The target was a FAS1 domain-containing protein from Lupinus luteus: MKNQASGVIGDFNKAQQDAGITIFVPRDAAFARLPQSLKIQSLPADKKALVIEYHAIHSYYGADILKILVNPFEPTLATEVTNATSFRFSIAQFKGYVVIHTGIGKRSVVMETIYDRKPLAIYSVSDVLLPRDIFQ

The starting binder was a nanobody of 116 residues: EVQLQASGGGLVQAGGSLRLSCAASRSILNMILMGWYRQAPGKQRELVASILPSGRANYPDSVKGRFAISRDNAENTVYLQMNSLKPEDTAVYYCNTLTLGGQQFWGQGTQVTVSS

The predicted pose of the binder on its target:
Amino acid sequence: MKNQASGVIGDFNKAQQDAGITIFVPRDAAFARLPQSLKIQSLPADKKALVIEYHAIHSYYGADILKILVNPFEPTLATEVTNATSFRFSIAQFKGYVVIHTGIGKRSVVMETIYDRKPLAIYSVSDVLLPRDIFQ
Amino acid sequence: EVQLQASGGGLVQAGGSLRLSCAASRSILNMILMGWYRQAPGKQRELVASILPSGRANYPDSVKGRFAISRDNAENTVYLQMNSLKPEDTAVYYCNTLTLGGQQFWGQGTQVTVSS
């Protein structure tokens, strides 16, 4: 086993490191509402990958933890591949819902649990998470 | 509308190895997550391995250190290398993709049977 170099595909020798992952996926309707200037599929490949990784947190947050989580500067997987201060978002609660705010657009509401079994959690969200690091 | 073709299952003795392949009908470069799940009779489908576009992989404790997921973006294929197989790994294995828009696409399962 040996892959030391590429950013193109996963590094095979890292298979053992794992803090878990939490992923937020917007509903299809959220994508349909995006203005043309904010369409993610038209971004250069490196920026598209950062937006995709902005929807994931390198920690497993099951529903019990997520519903009490408050962090105005939650790091994402995009934070890990850039620097410690960028590509963060706010997680908090509002009227009994978990909400995410990126600084751009409406707050995104965590809606349904798609999968929740350690080490992976996946939730749907009401709006696309747009990093102001790319779109501001 | 993404079609996934899983292959590589079979019968193997405990301690043996298998490599599963999942070929996608479209580019896998923009999927937020690709992975393998398994389902044994009477149990819920559970994650076995997942991989992000960056190549970061994630595994439950039950397979960590024995299974390795990898992706080949040029061939639109994801692999699961399964080593040190145990009878409890016996299941139907499904590959899965998750788009950023929340759509999931599932392959047809491939049976893995590990005899003692």

Residues are numbered sequentially along each chain, not by an antibody scheme. Every structure and outcome here was predicted by computer, and none was tested experimentally.

The site combined a hydrophobic strand surface (Ile21, Ile23, Tyr115, Leu120, Ile122) with helices carrying Phe31, Ile52, His55 and the acidic Asp28 and Glu53. The binder's CDR1 lay on target Ile23, CDR2 reached from Ile21 to Glu53, and CDR3 covered the region around Phe31. The nanobody framework also took part, resting on target Tyr115 and Pro119. Each mutant was compared with the parent sequence, meaning the best design up to that point.

The first mutant changed binder Arg56 to Tyr in CDR2 and Gly101 to Ser in CDR3. The arginine had rested on target His58 and formed a salt bridge with Glu80, while the glycine only skimmed Asp28 and its neighbors. Predicted affinity rose, and both mutations were kept. Tyr56 lay against target His58 and Leu77 and hydrogen-bonded to Glu80, while Ser101 met Phe31 and hydrogen-bonded to Asp28. Either could have helped by pairing a polar bond with added packing.

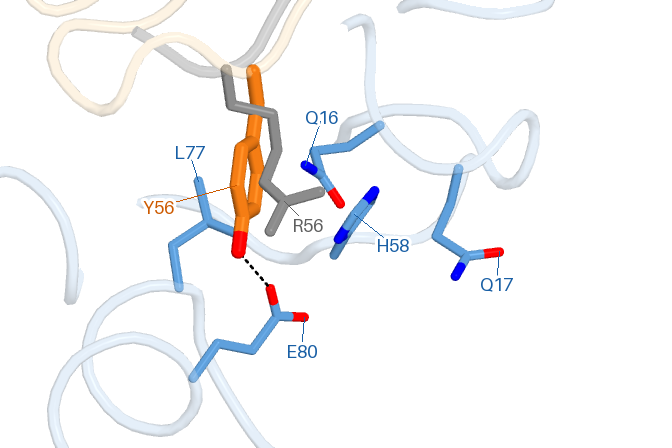
Binder Arg56 (gray) to Tyr (orange), with target residues including His58, Leu77 and Glu80 in blue. In every panel, a dashed line is a polar contact in that particular model; the text follows the consensus of the predictions, so the two can differ.

Next, binder Ser54 to Pro was combined with Gly102 to Ile. The serine had grazed target Glu53, and the glycine Val25 and Pro26. The mutant ranked far worse and could not be placed reliably on the target. Proline restricts the backbone, and isoleucine disfavors turns open to glycine, so either loop may have been distorted.

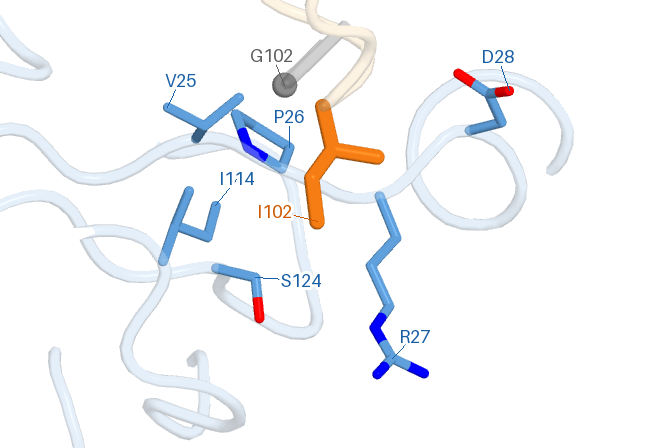
Binder Gly102 to Ile, near target Val25, Pro26 and Ile114.

Binder Leu52 to Trp altered a CDR2 residue that sat against target Ile21 and Leu77. Predicted affinity fell sharply, and no dependable binding mode emerged. The loop, with the neighbors it then had, may have been unable to seat the large ring, but there were no contacts to confirm this.

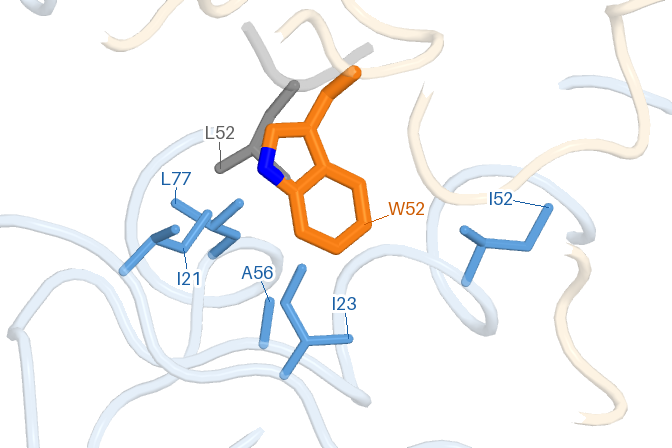
Binder Leu52 to Trp, among target Ile21, Ile23 and Leu77.

Another CDR2 mutant changed Asn58 to Tyr. The asparagine had touched target Ile21 and Pro119, with a hydrogen bond to the Pro119 backbone. This design was predicted to bind worse. Tyr58 lay against target Gly20, Ile21 and His58, and that packing apparently did not repay the lost link to Pro119.

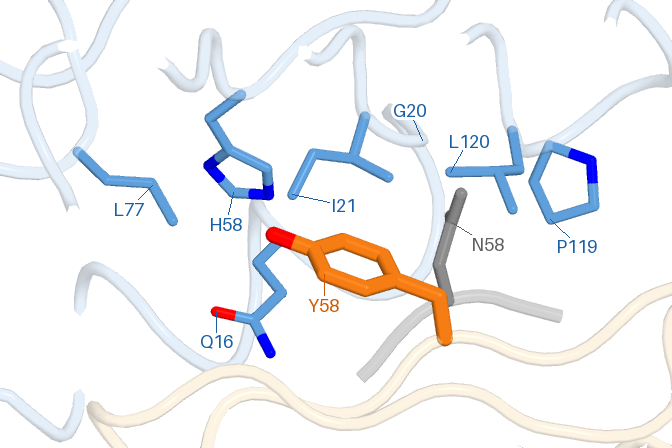
Binder Asn58 to Tyr, with target Gly20, Ile21, His58 and Pro119.

Binder Tyr59 to Val came together with Leu100 to Asp. Tyr59 had only brushed target Pro119, whereas Leu100 in CDR3 nestled among Pro26, Phe31, Ile52 and His55. The mutant was far inferior by the score and gave no convincing complex. Burying a carboxylate in a largely nonpolar pocket was the likelier cause, although the valine may have contributed.

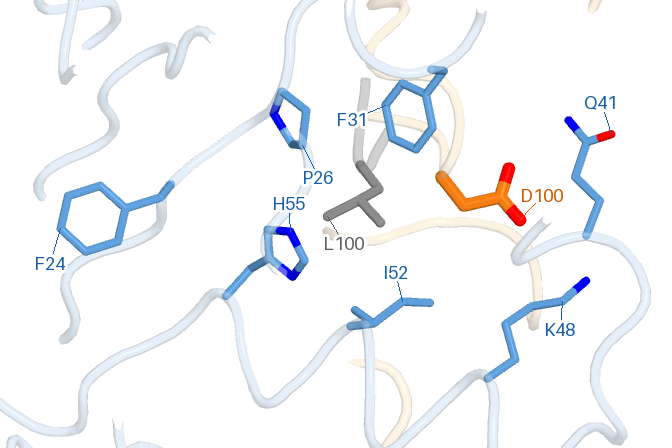
Binder Leu100 to Asp, among target Pro26, Phe31, Ile52 and His55.

The next pair was Ile32 to Thr in CDR1 and Ser101 to Ile in CDR3. Ile32 had contacted target Ile23 and Ile52, and Ser101 had touched Phe31 and bonded to Asp28. Predicted affinity was much lower. Thr32 scarcely reached target Ile52, and Ile101 retained only Phe31. Binder Leu33 also lost target Leu120, and binder Leu100 lost Pro26. Reduced hydrophobic packing and the missing hydrogen bond could both have mattered.

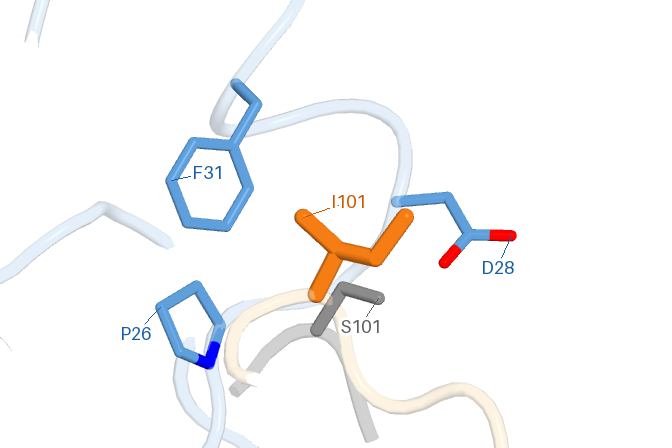
Binder Ser101 to Ile, beside target Pro26, Asp28 and Phe31.

Binder Leu33 to Ile changed a CDR1 side chain lying on target Ile23 and Leu120. The mutant ranked far worse. Ile33 held on to Ile23 but lost Leu120, and binder Leu100 exchanged target Pro26 for Ile40. Isoleucine branches closer to the backbone than leucine, so shape, beyond hydrophobicity alone, seemed important here.

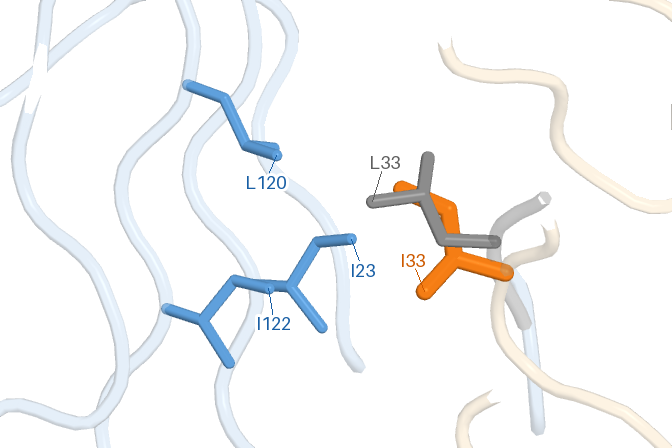
Binder Leu33 to Ile, with target Ile23, Leu120 and Ile122.

Binder Asn30 to Pro was then paired with Leu33 to Ile. Asn30 had made glancing contact with target Ile52, while Leu33 covered Ile23 and Leu120. Predicted affinity fell steeply, and the binder's placement became uncertain. The isoleucine had already been costly alone, and proline may have strained CDR1 as well.

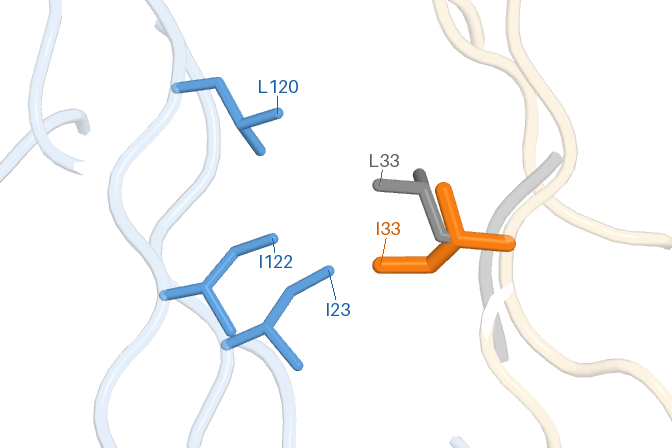
Binder Leu33 to Ile, overlaid on the earlier design's pose, with target Ile23, Leu120 and Ile122.

Binder Leu100 to Asn replaced the side chain enclosed by target Pro26, Phe31, Ile52 and His55. It was predicted to bind far worse, with no trustworthy arrangement of the two chains. Asparagine is neutral and fairly close to leucine in shape, which suggested that polarity, even without charge, suited this pocket poorly.

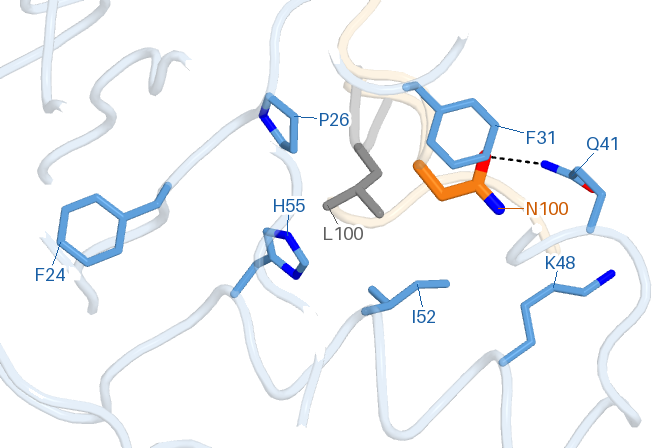
Binder Leu100 to Asn, among target Pro26, Phe31, Ile52 and His55.

Binder Tyr56 to His was tried with Ser101 to Ile. The tyrosine had engaged target His58, Leu77 and Glu80, and the serine Asp28 and Phe31. The pair was far inferior by the score and had no well-defined position on the target. Both mutants carrying Ile101 had fared badly, hinting that the serine hydroxyl mattered, though neither isolated it.

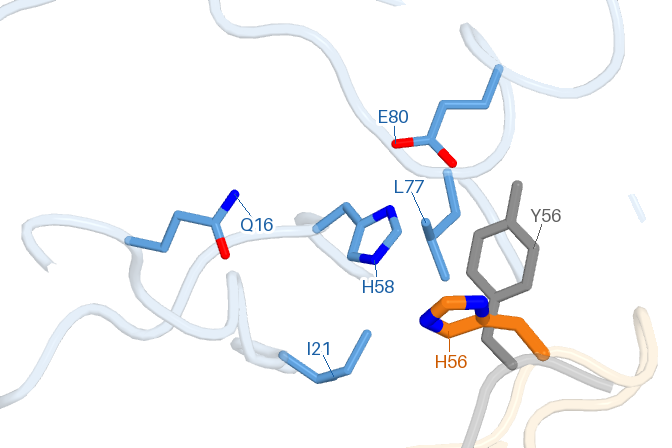
Binder Tyr56 to His, near target His58, Leu77 and Glu80.

In CDR3, Gly102 to Lys added a side chain where the binder had lightly touched target Val25 and Pro26. Predicted affinity was lower. Lys102 leaned on target Val25 and Ile114 and formed a salt bridge with Glu112, but the bridge from binder Glu46 to target Arg117 disappeared. Accommodating a side chain here may have shifted the binder enough to outweigh the local gains.

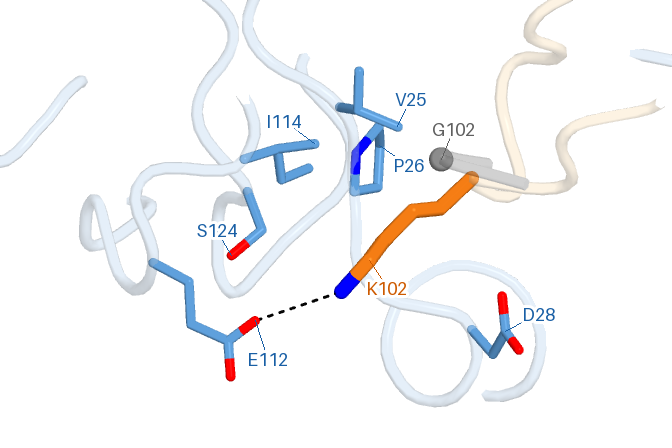
Binder Gly102 to Lys, with target Val25, Glu112 and Ile114.

Binder Leu33 to Val accompanied Asn58 to Phe. The leucine had rested on target Ile23 and Leu120, and the asparagine on Ile21 and Pro119. The mutant ranked far worse and yielded no reliable complex. Valine has less reach than leucine, and a phenyl ring cannot replace an amide's hydrogen bond, so both plausibly hurt.

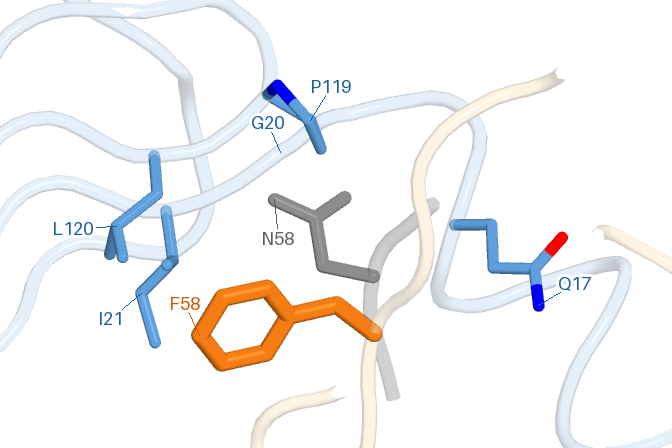
Binder Asn58 to Phe, beside target Gly20, Ile21 and Pro119.

Binder Ser54 to Arg and Gln103 to Arg replaced residues in marginal contact with target Glu53 and Asp28, respectively. This mutant was predicted to bind better and became the parent sequence. Each arginine formed a salt bridge with its neighboring acid, and Arg54 also reached target Val81. Charge complementarity at one or both sites seemingly outweighed losses elsewhere: binder Tyr56 let go of target Leu77 and Glu80, and binder Asn58 lost its hydrogen bond to Pro119.

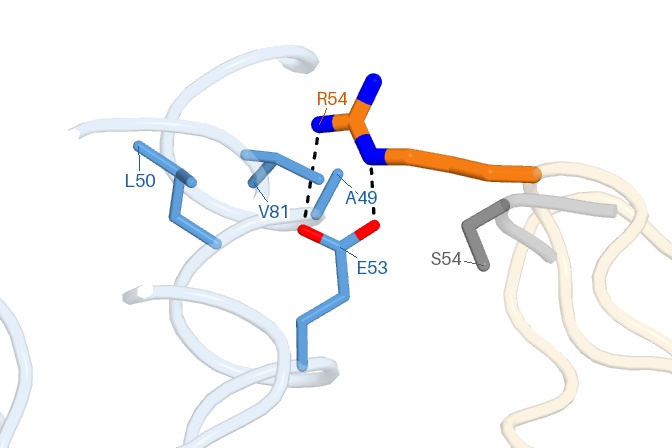
Binder Ser54 to Arg, with target Ala49, Glu53 and Val81.

On this parent sequence, binder Leu52 to Trp was tried again, with the leucine still against target Ile21 and Leu77. Predicted affinity rose, and the mutation was carried forward. Trp52 kept those partners, added target Ile23, Ile52 and Ala56, and hydrogen-bonded to Glu53. Binder Arg54 gained a salt bridge to target Glu80 and binder Tyr56 a bond to the Gly20 backbone, while binder Ile32 lost Ile23. Only the two arginines distinguished this mutant from the earlier tryptophan mutant, so they may have steadied an arrangement in which the ring fitted.

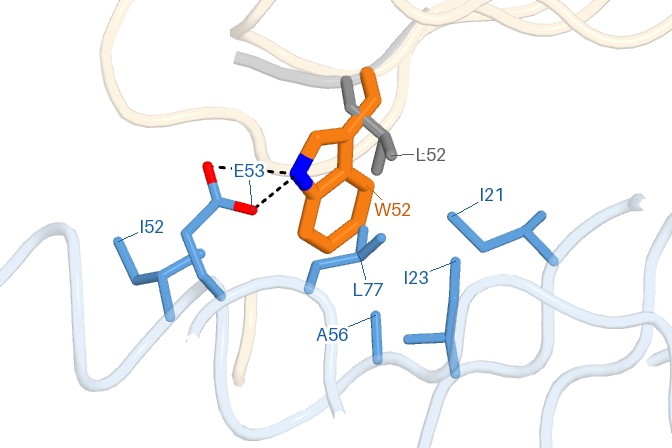
Binder Leu52 to Trp, among target Ile21, Ile23, Ile52, Glu53, Ala56 and Leu77.

A CDR3 mutant combined Leu100 to Tyr with Arg103 to Asn. Leu100 had sat against target Pro26, Phe31 and His55, while Arg103 only grazed Asp28 in this parent's model. Predicted affinity was far lower, and no credible binding mode remained. Tyrosine may have been too bulky or polar for the pocket, though removing the positive charge could also have counted.

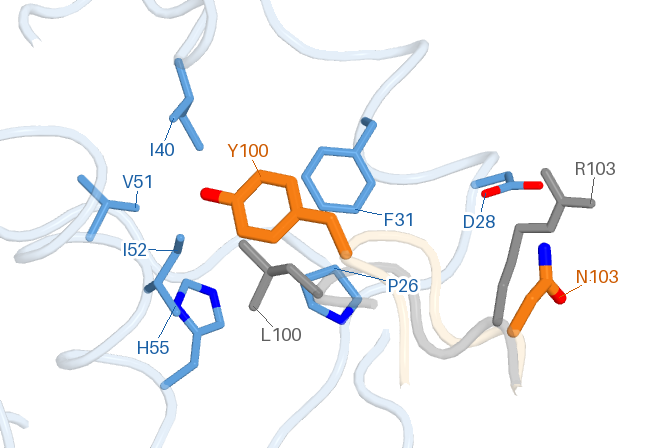
Binder Leu100 to Tyr and Arg103 to Asn, with target Pro26, Asp28, Phe31 and His55.

Binder Leu33 to Thr was joined by Asn58 to Pro. Leu33 had covered target Ile23 and Leu120, and Asn58 by then touched Pro119 and bonded to the Gly20 backbone. The mutant ranked far worse, leaving the complex unresolved. Threonine probably matched the hydrophobic strands poorly, and proline may have disturbed the CDR2 backbone besides removing the amide.

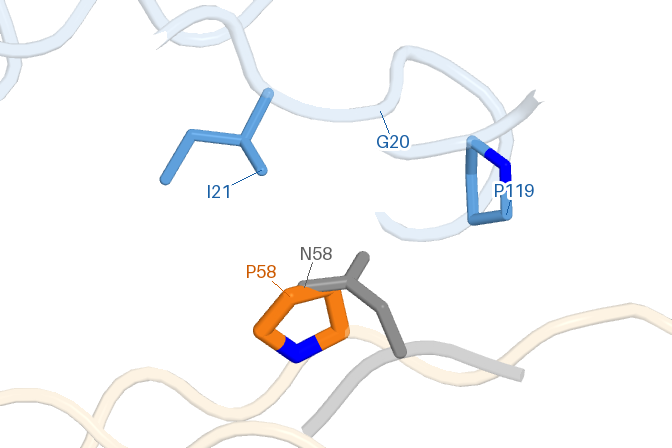
Binder Asn58 to Pro, near target Gly20, Ile21 and Pro119.

Binder Pro53 to Arg changed a CDR2 residue that no longer had any consistent target contact. The mutant was superior by the score and was kept. Arg53 lay along target Ile52 and formed a salt bridge with Glu53, while binder Arg54 gave up its bridge to Glu80. Arginine likely suited this helix because its aliphatic stem could cover a hydrophobic residue while its tip met an acid.

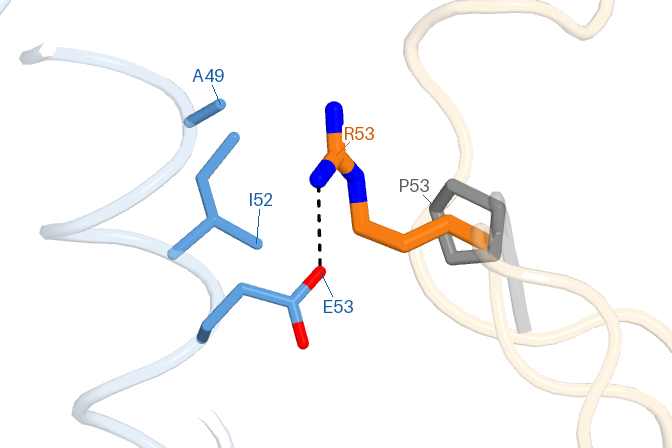
Binder Pro53 to Arg, beside target Ala49, Ile52 and Glu53.

That mutant was the best overall and was predicted to bind far better than the starting nanobody. It carried Trp52, Arg53, Arg54, Tyr56, Ser101 and Arg103: EVQLQASGGGLVQAGGSLRLSCAASRSILNMILMGWYRQAPGKQRELVASIWRRGYANYPDSVKGRFAISRDNAENTVYLQMNSLKPEDTAVYYCNTLTLSGRQFWGQGTQVTVSS

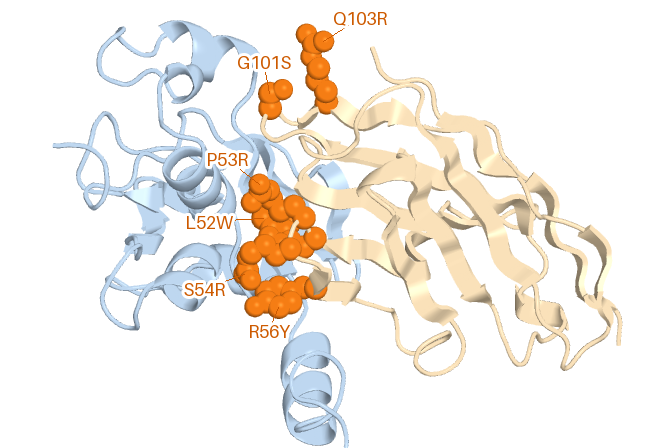
The whole final complex, with the target pale blue, the binder pale orange and the changed side chains as orange spheres.

Against this target, the predictions favored a closely fitted hydrophobic center. They preferred leucine at binder position 33, over target Ile23 and Leu120, and at position 100, against Pro26, Phe31 and His55. Binder Ile32 and Leu98 extended this surface, and framework Tyr37 and Leu47 covered target Tyr115, although none of these was varied alone.

Around that center, the predictions favored partners for the target's acids: binder Arg53 and Arg54 facing Glu53, and binder Ser101 and Arg103 facing Asp28. Of these, only Arg53 was tested singly, and binder Tyr56, against target His58, likewise arrived in a pair. Tryptophan at binder position 52 spanned strand and helix, but was favored only once Arg54 and Arg103 were present.

The predictions argued against beta-branched residues at binder position 33, polar or charged residues at 100, and an aromatic ring in place of Asn58. Gly102 appeared best left without a large side chain, even one offering a new salt bridge. New prolines in the loops, tyrosine at 100 and isoleucine at 101 also looked unfavorable, though that evidence came only from double mutants.